# Mutations in a minibinder against the sulfurtransferase TusA

The starting design is a helical minibinder of 92 residues that sits against the bacterial sulfurtransferase TusA through its second, third and fourth helices. All structures and binding effects described here come from computation, not experiment.

Target sequence: MSVFDPAAPVYDLEVDASGLSCPLPILRAKKALAQIESGQVLRVITTDAKAERDFQAFAAQSGNALLAQVSQQGSVVHYLRRR

Starting design: QEELIEYIKERAEEAADEFVDYLKSNNSGYDKKYVFKKIGETNEDLDDMDEEDLFELLLIFYSNYEDHGDIFYNYIVYMIAFRYEELKKKQQ

Co-folded model of the target and the binder:
Amino acid sequence: MSVFDPAAPVYDLEVDASGLSCPLPILRAKKALAQIESGQVLRVITTDAKAERDFQAFAAQSGNALLAQVSQQGSVVHYLRRR
Amino acid sequence: QEELIEYIKERAEEAADEFVDYLKSNNSGYDKKYVFKKIGETNEDLDDMDEEDLFELLLIFYSNYEDHGDIFYNYIVYMIAFRYEELKKKQQ
């Protein structure tokens, strides 16, 4: 097992925000982050094309770390570590 | 802080009027049943938020979003601003 195995990301809570238009995925992510502790990881699934940029801006402004954005067919999965 | 809220109130009234016009329109490709469902879900999400949470959201969306032409986006920001103002007034 190498350190380059991104196919098995670890997370503590998952939110399915597929089908939600901007800014709704951010609202869901904020609510979910309040349910986990500092250092824990939230996995968020989105389908809105603007979500990738939205989560980059959200992380930069809120101080939560954007660990990864993984593209899938028709969706992007965002991994955020709570500050 | 009060200056930001007053600015948002002015924009929120415009956003609410535009959203009402959208709802009256028969030319939209939007599924209005879907839109009403999402508004209801957003109300539930915001019900769990306190004044500090709502203000943080207003700062994030106001400071970092420059695309304010989306009618749905603007209406969601209006919903947040209205609740923030209502919570502030209860403390008087």

Binder residues Leu57, Phe61, Phe72, Tyr73 and Ile76 cover a largely nonpolar stretch of TusA between Ser21 and Leu27. Beside them, the binder's Glu41, Asp45, Asp48, Asp53 and Glu56 form salt bridges with the target's Arg28, Lys30 and Lys31. Each step mutates the running best, initially this design, and is compared with it.

## Step 1: phenylalanine in place of Lys38, aspartate in place of Glu41

On helix 2, Lys38 rests against target Leu20 and Leu24, and Glu41 pairs with target Arg28. Together the mutations give a predicted loss. Phe38 retains only Leu24, and the shorter Asp41 scarcely reaches Arg28. The missing salt bridge may contribute, but the two effects cannot be separated.

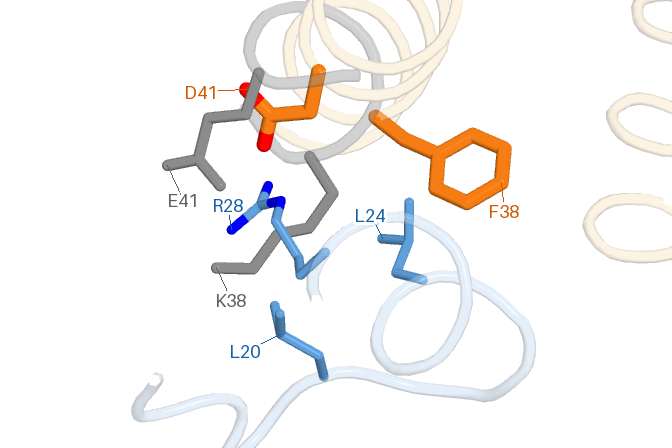
Phenylalanine in place of Lys38 and aspartate in place of Glu41, with old side chains gray, new ones orange, and target Leu20, Leu24 and Arg28 blue. Only one of the repeated predictions is pictured each time, with dashes for its possible hydrogen bonds; a bond that most other predictions lack is treated as absent in the text.

## Step 2: tyrosine in place of Ile60

Ile60, on helix 3, contacts target Phe58 and Gln61. The variant underperforms in silico. Tyr60 meets target Ile26, Ala57 and Phe58 but leaves Gln61, and its ring may be too bulky here.

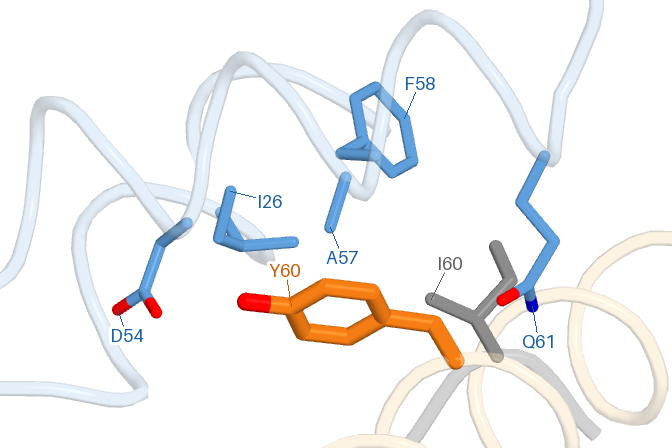
Tyrosine in place of Ile60, with target Ile26, Ala57, Phe58 and Gln61.

## Step 3: glutamate in place of Lys38, threonine in place of Asp53

Lys38 lies along target Leu20 and Leu24, while Asp53 on helix 3 bridges to target Lys30. The pair is expected to reduce affinity. Glu38 loses Leu20, and neutral Thr53 touches Lys30 without a salt bridge. Either change could be responsible.

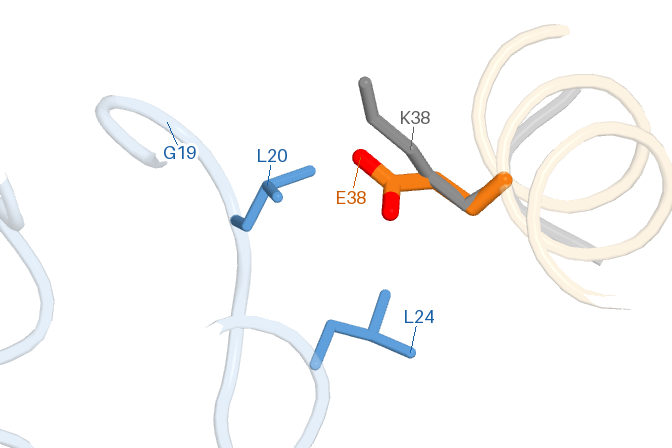
Glutamate in place of Lys38, with target Gly19, Leu20 and Leu24.

## Step 4: arginine in place of Tyr34, tyrosine in place of Phe61

Tyr34 on helix 2 hydrogen-bonds to the backbone of target Gly19, and Phe61 on helix 3 sits against target Pro23, Ile26 and Leu27. The predicted loss is large, and the binder cannot be placed reliably. A hydroxyl may suit that nonpolar patch poorly, although the arginine could also be at fault.

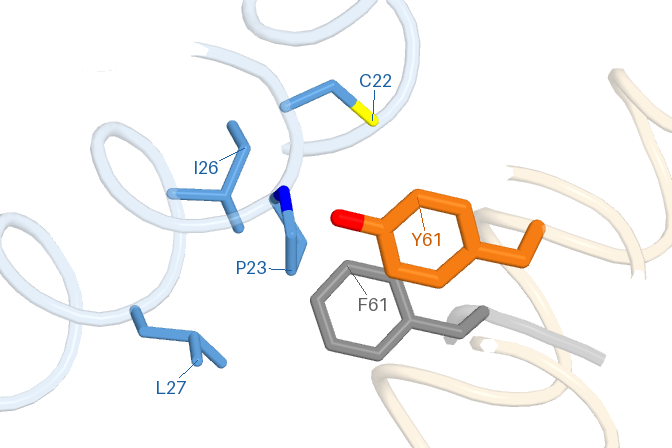
Tyrosine in place of Phe61, with target Pro23, Ile26 and Leu27.

## Step 5: asparagine in place of Glu2, valine in place of Ile60

Glu2 on helix 1 has no lasting target contact, whereas Ile60 touches target Phe58 and Gln61. The result is a predicted gain, and this design becomes the running best. Val60 keeps both contacts and adds target Ala57. Binder Tyr30 now touches target Ser21, and binder Tyr34 shifts its hydrogen bonding from Gly19 to that serine. Asn2 makes no steady contact, so valine is the likelier contributor, though it is not tested alone.

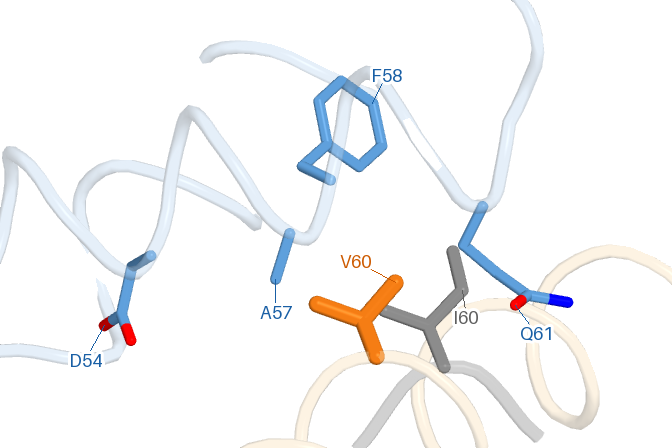
Valine in place of Ile60, with target Ala57, Phe58 and Gln61.

## Step 6: tyrosine in place of Leu57, leucine in place of Phe72

Leu57 on helix 3 contacts target Leu27 and Lys30, and Phe72 on helix 4 covers target Ser21 and Leu24. This variant is far less likely to bind, by the model. No dependable arrangement emerges, so crowding by the tyrosine and lost coverage from the leucine are only possibilities.

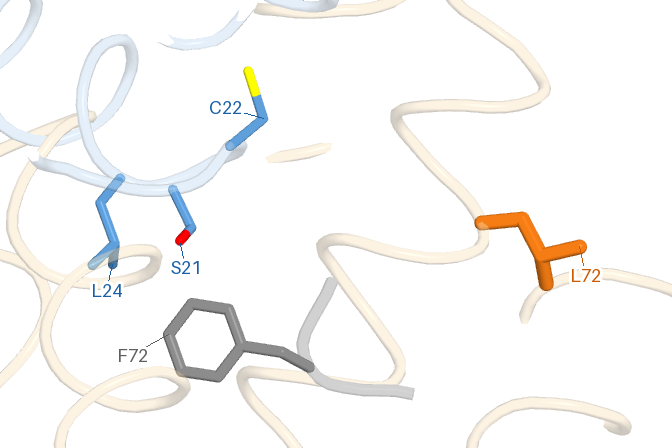
Leucine in place of Phe72, laid onto the earlier design's pose, with target Ser21, Cys22 and Leu24.

## Step 7: asparagine in place of Leu57, leucine in place of Asn64

Leu57 lies against target Leu27 and Lys30, and Asn64, further along helix 3, hydrogen-bonds to target Asp54. The mutations are predicted to destabilize the complex greatly, leaving its geometry uncertain. Both plausibly mismatch their surroundings, putting an amide against a leucine and a hydrocarbon against a carboxylate.

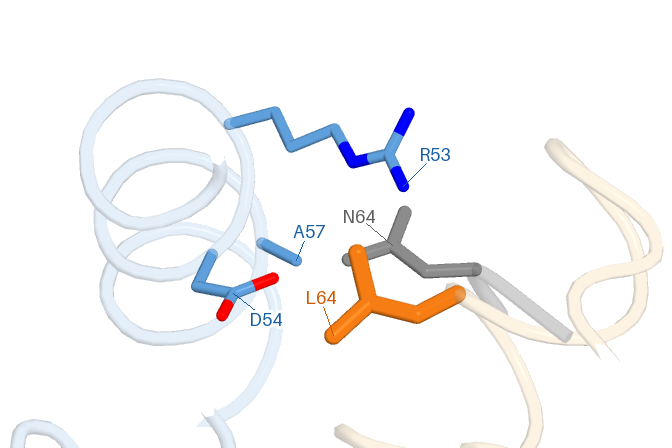
Leucine in place of Asn64, with target Arg53, Asp54 and Ala57.

## Step 8: aspartate in place of Glu56, leucine in place of Phe61

On helix 3, Glu56 pairs with target Lys30 and touches Ser62, while Phe61 covers target Pro23, Ile26 and Leu27. A predicted loss follows. Asp56 bridges to target Lys30 and Arg83, but Leu61 reaches only Pro23. The reduced nonpolar packing may outweigh the added charge pairing.

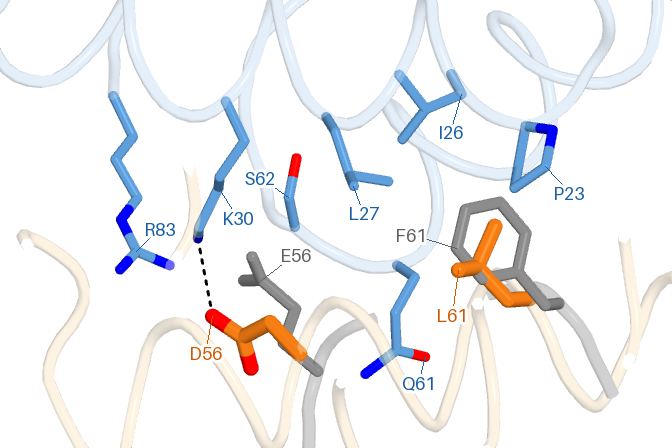
Aspartate in place of Glu56 and leucine in place of Phe61, with target Pro23, Ile26, Leu27, Lys30 and Arg83.

## Step 9: tyrosine in place of Phe72

Phe72 rests on target Ser21 and Leu24. Adding the hydroxyl is expected to reduce affinity. Tyr72 only grazes target Cys22 and Pro23, and binder Tyr30 and Tyr34 lose contacts with Ser21, suggesting that the more polar ring cannot settle in the same place.

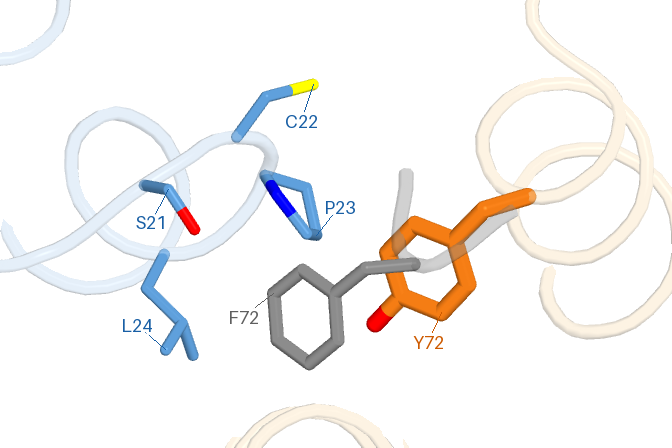
Tyrosine in place of Phe72, with target Ser21, Cys22, Pro23 and Leu24.

## Step 10: isoleucine in place of Leu57

Leu57 meets target Leu27 and Lys30. Its isomer underperforms by a wide margin in silico. Ile57 keeps the same partners, so local contacts do not explain the result, although contacts with target Ser21 are lost elsewhere. Branching nearer the backbone may alter how the binder seats.

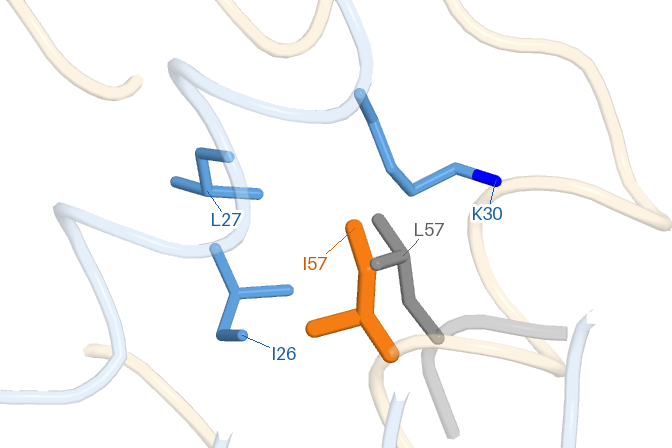
Isoleucine in place of Leu57, with target Ile26, Leu27 and Lys30.

## Step 11: phenylalanine in place of Met49

Met49, in the loop between helices 2 and 3, touches target Lys30. The mutation is predicted to stabilize the complex and is carried into the running best. Phe49 contacts both Lys30 and Lys31 of the target, probably offering a broad nonpolar face to their hydrocarbon stems.

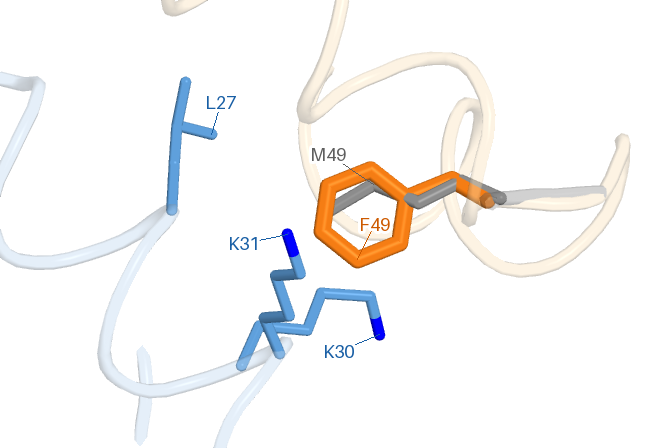
Phenylalanine in place of Met49, with target Leu27, Lys30 and Lys31.

## Step 12: serine in place of Thr42

Thr42 on helix 2 lightly brushes target Leu24 and Leu27. Removing its methyl group brings a large predicted loss. Ser42 brushes only Leu24, and binder Tyr30 and Tyr34 lose contacts with target Ser21. The small local change does not readily explain so large an effect.

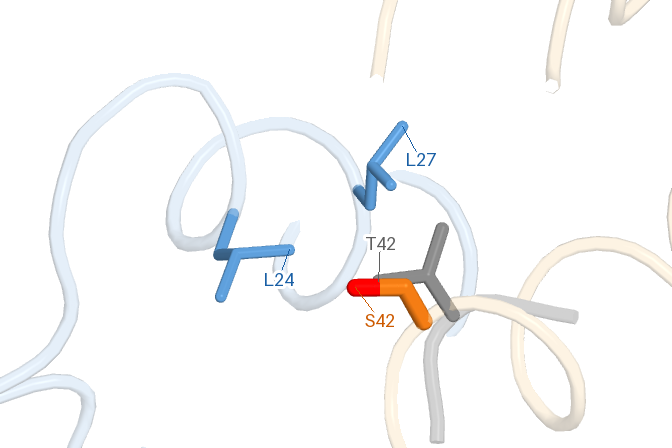
Serine in place of Thr42, with target Leu24 and Leu27.

## Step 13: tyrosine in place of Asp53

Asp53 lies against target Lys30 and pairs with its charge. By the model, the variant is much less likely to bind, and it has no well-defined position on TusA. Losing the salt bridge is a plausible cause, consistent with step 3, and the ring's bulk may add to it.

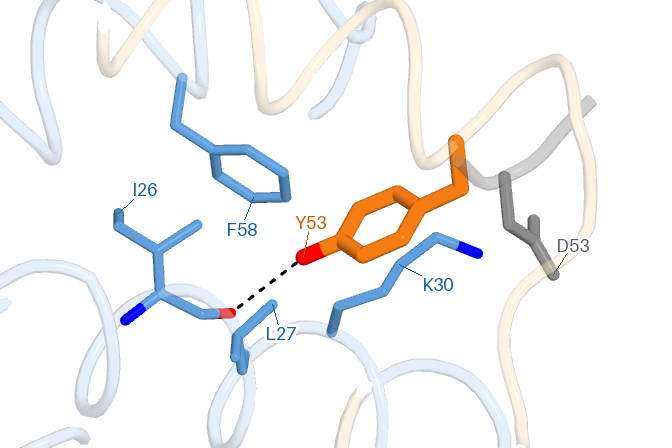
Tyrosine in place of Asp53, with target Ile26, Leu27, Lys30 and Phe58.

## Step 14: methionine in place of Ile76

Ile76 on helix 4 contacts target Pro23 and Leu24. The mutation is expected to reduce affinity sharply. Met76 retains only Pro23, while binder Lys38 engages target Ser21 as Tyr30 and Tyr34 lose contacts there. A flexible chain may fill this space less well than a compact, branched one.

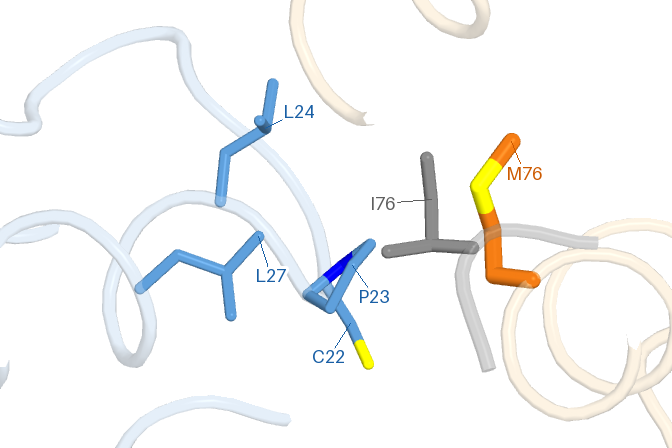
Methionine in place of Ile76, with target Pro23 and Leu24.

## Step 15: arginine in place of Leu59

Leu59 on helix 3 leans on target Gln61. Predicted binding is essentially unchanged, and the running best keeps leucine. Arg59 hydrogen-bonds to the same glutamine, apparently an even trade.

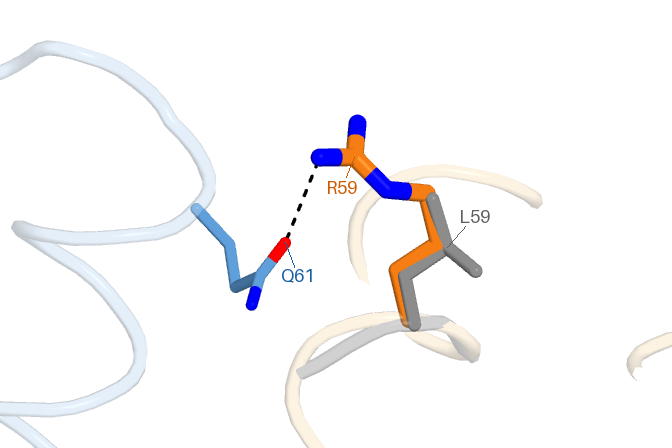
Arginine in place of Leu59, with target Gln61.

## Step 16: glutamate in place of Asp45

Asp45 on helix 2 bridges to target Arg28 and Lys31. The longer acid is predicted to destabilize the complex markedly. Glu45 keeps both bridges and adds packing against target Leu24 and Leu27, yet binder Tyr30 and Tyr34 lose contacts with target Ser21. The extra length may shift the helix, so that richer local contacts come at a cost elsewhere.

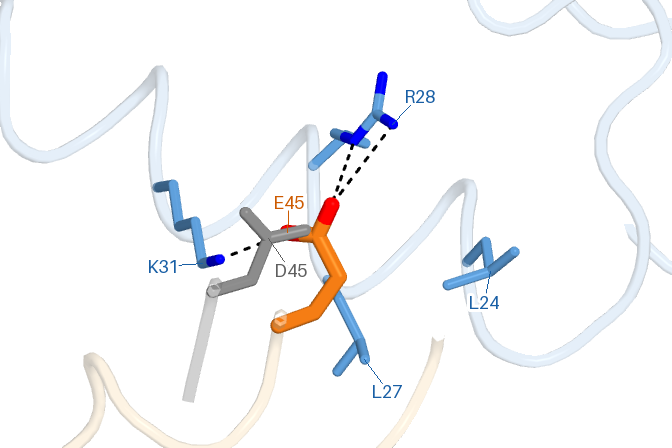
Glutamate in place of Asp45, with target Leu24, Leu27, Arg28 and Lys31.

## Step 17: leucine in place of Phe72

Phe72 spans target Ser21 and Leu24. Made alone, this mutation gives a predicted loss. Leu72 hardly reaches Ser21 and leaves Leu24. Taken with step 9, this suggests that the position needs both the reach and the nonpolar tip of phenylalanine.

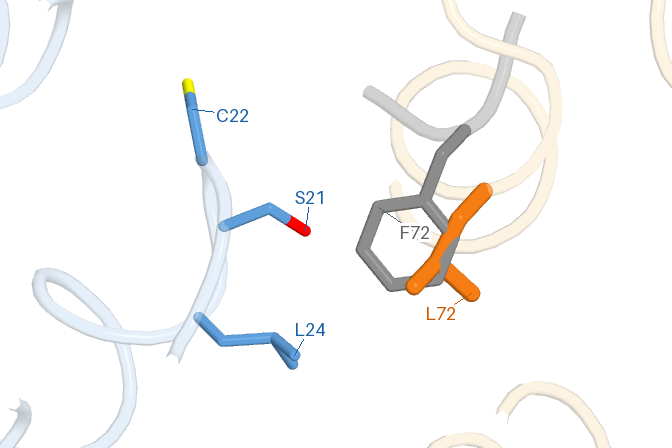
Leucine in place of Phe72, with target Ser21, Cys22 and Leu24.

## Step 18: tyrosine in place of Phe49

Phe49 lies across target Lys30 and Lys31. The variant underperforms severely in silico. Tyr49 keeps Lys30 and hydrogen-bonds to the backbone of target Leu27, but leaves Lys31, and contacts with target Ser21 again fall away. Satisfying the hydroxyl may draw the ring out of position.

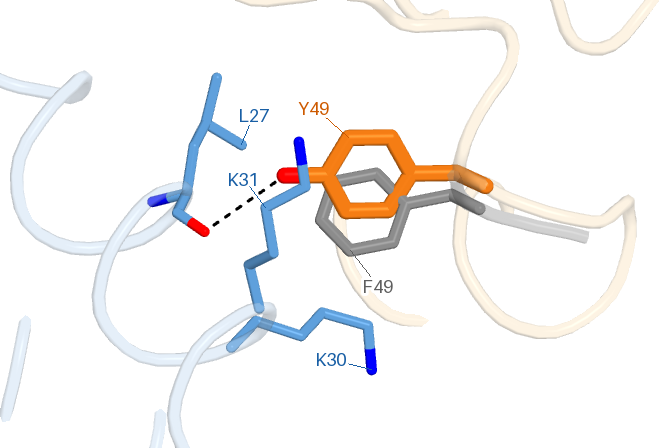
Tyrosine in place of Phe49, with target Leu27, Lys30 and Lys31.

## The final design and what TusA favors

The overall best is the design from step 11, with asparagine in place of Glu2, phenylalanine in place of Met49 and valine in place of Ile60. It far outperforms the starting design in silico, and its interface is predicted with confidence.

Final design: QNELIEYIKERAEEAADEFVDYLKSNNSGYDKKYVFKKIGETNEDLDDFDEEDLFELLLVFYSNYEDHGDIFYNYIVYMIAFRYEELKKKQQ

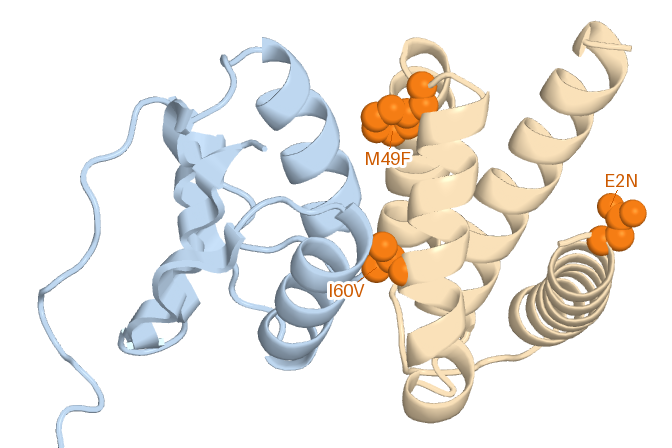
The whole final complex, with the target pale blue, the binder pale orange and side chains that differ from the start as orange spheres.

The predictions favor a closely fitted nonpolar center, with binder Leu57, Phe61, Phe72 and Ile76 over target Pro23, Leu24, Ile26 and Leu27. They also favor phenylalanine at binder position 49 against the target's lysines, threonine at 42 and, probably, a small branched side chain at 60.

Around this center, the preferred design keeps acids at binder positions 41, 45, 48, 53 and 56, facing target Arg28, Lys30 and Lys31, with the clearest evidence for aspartate at 45 and 53. Binder Asn64, His68 and Tyr73 hydrogen-bond to target Asp54. Binder Tyr30 and Tyr34 engage target Ser21, and many poorer variants lose contacts there, though that does not establish a cause. Position 59 accepts either leucine or arginine.

The predictions disfavor tyrosine at binder positions 49, 53, 60 and 72, as well as leucine at 72. Even conservative mutations at 42, 45, 57 and 76 bring large predicted losses, so side-chain shape appears to matter alongside charge and polarity.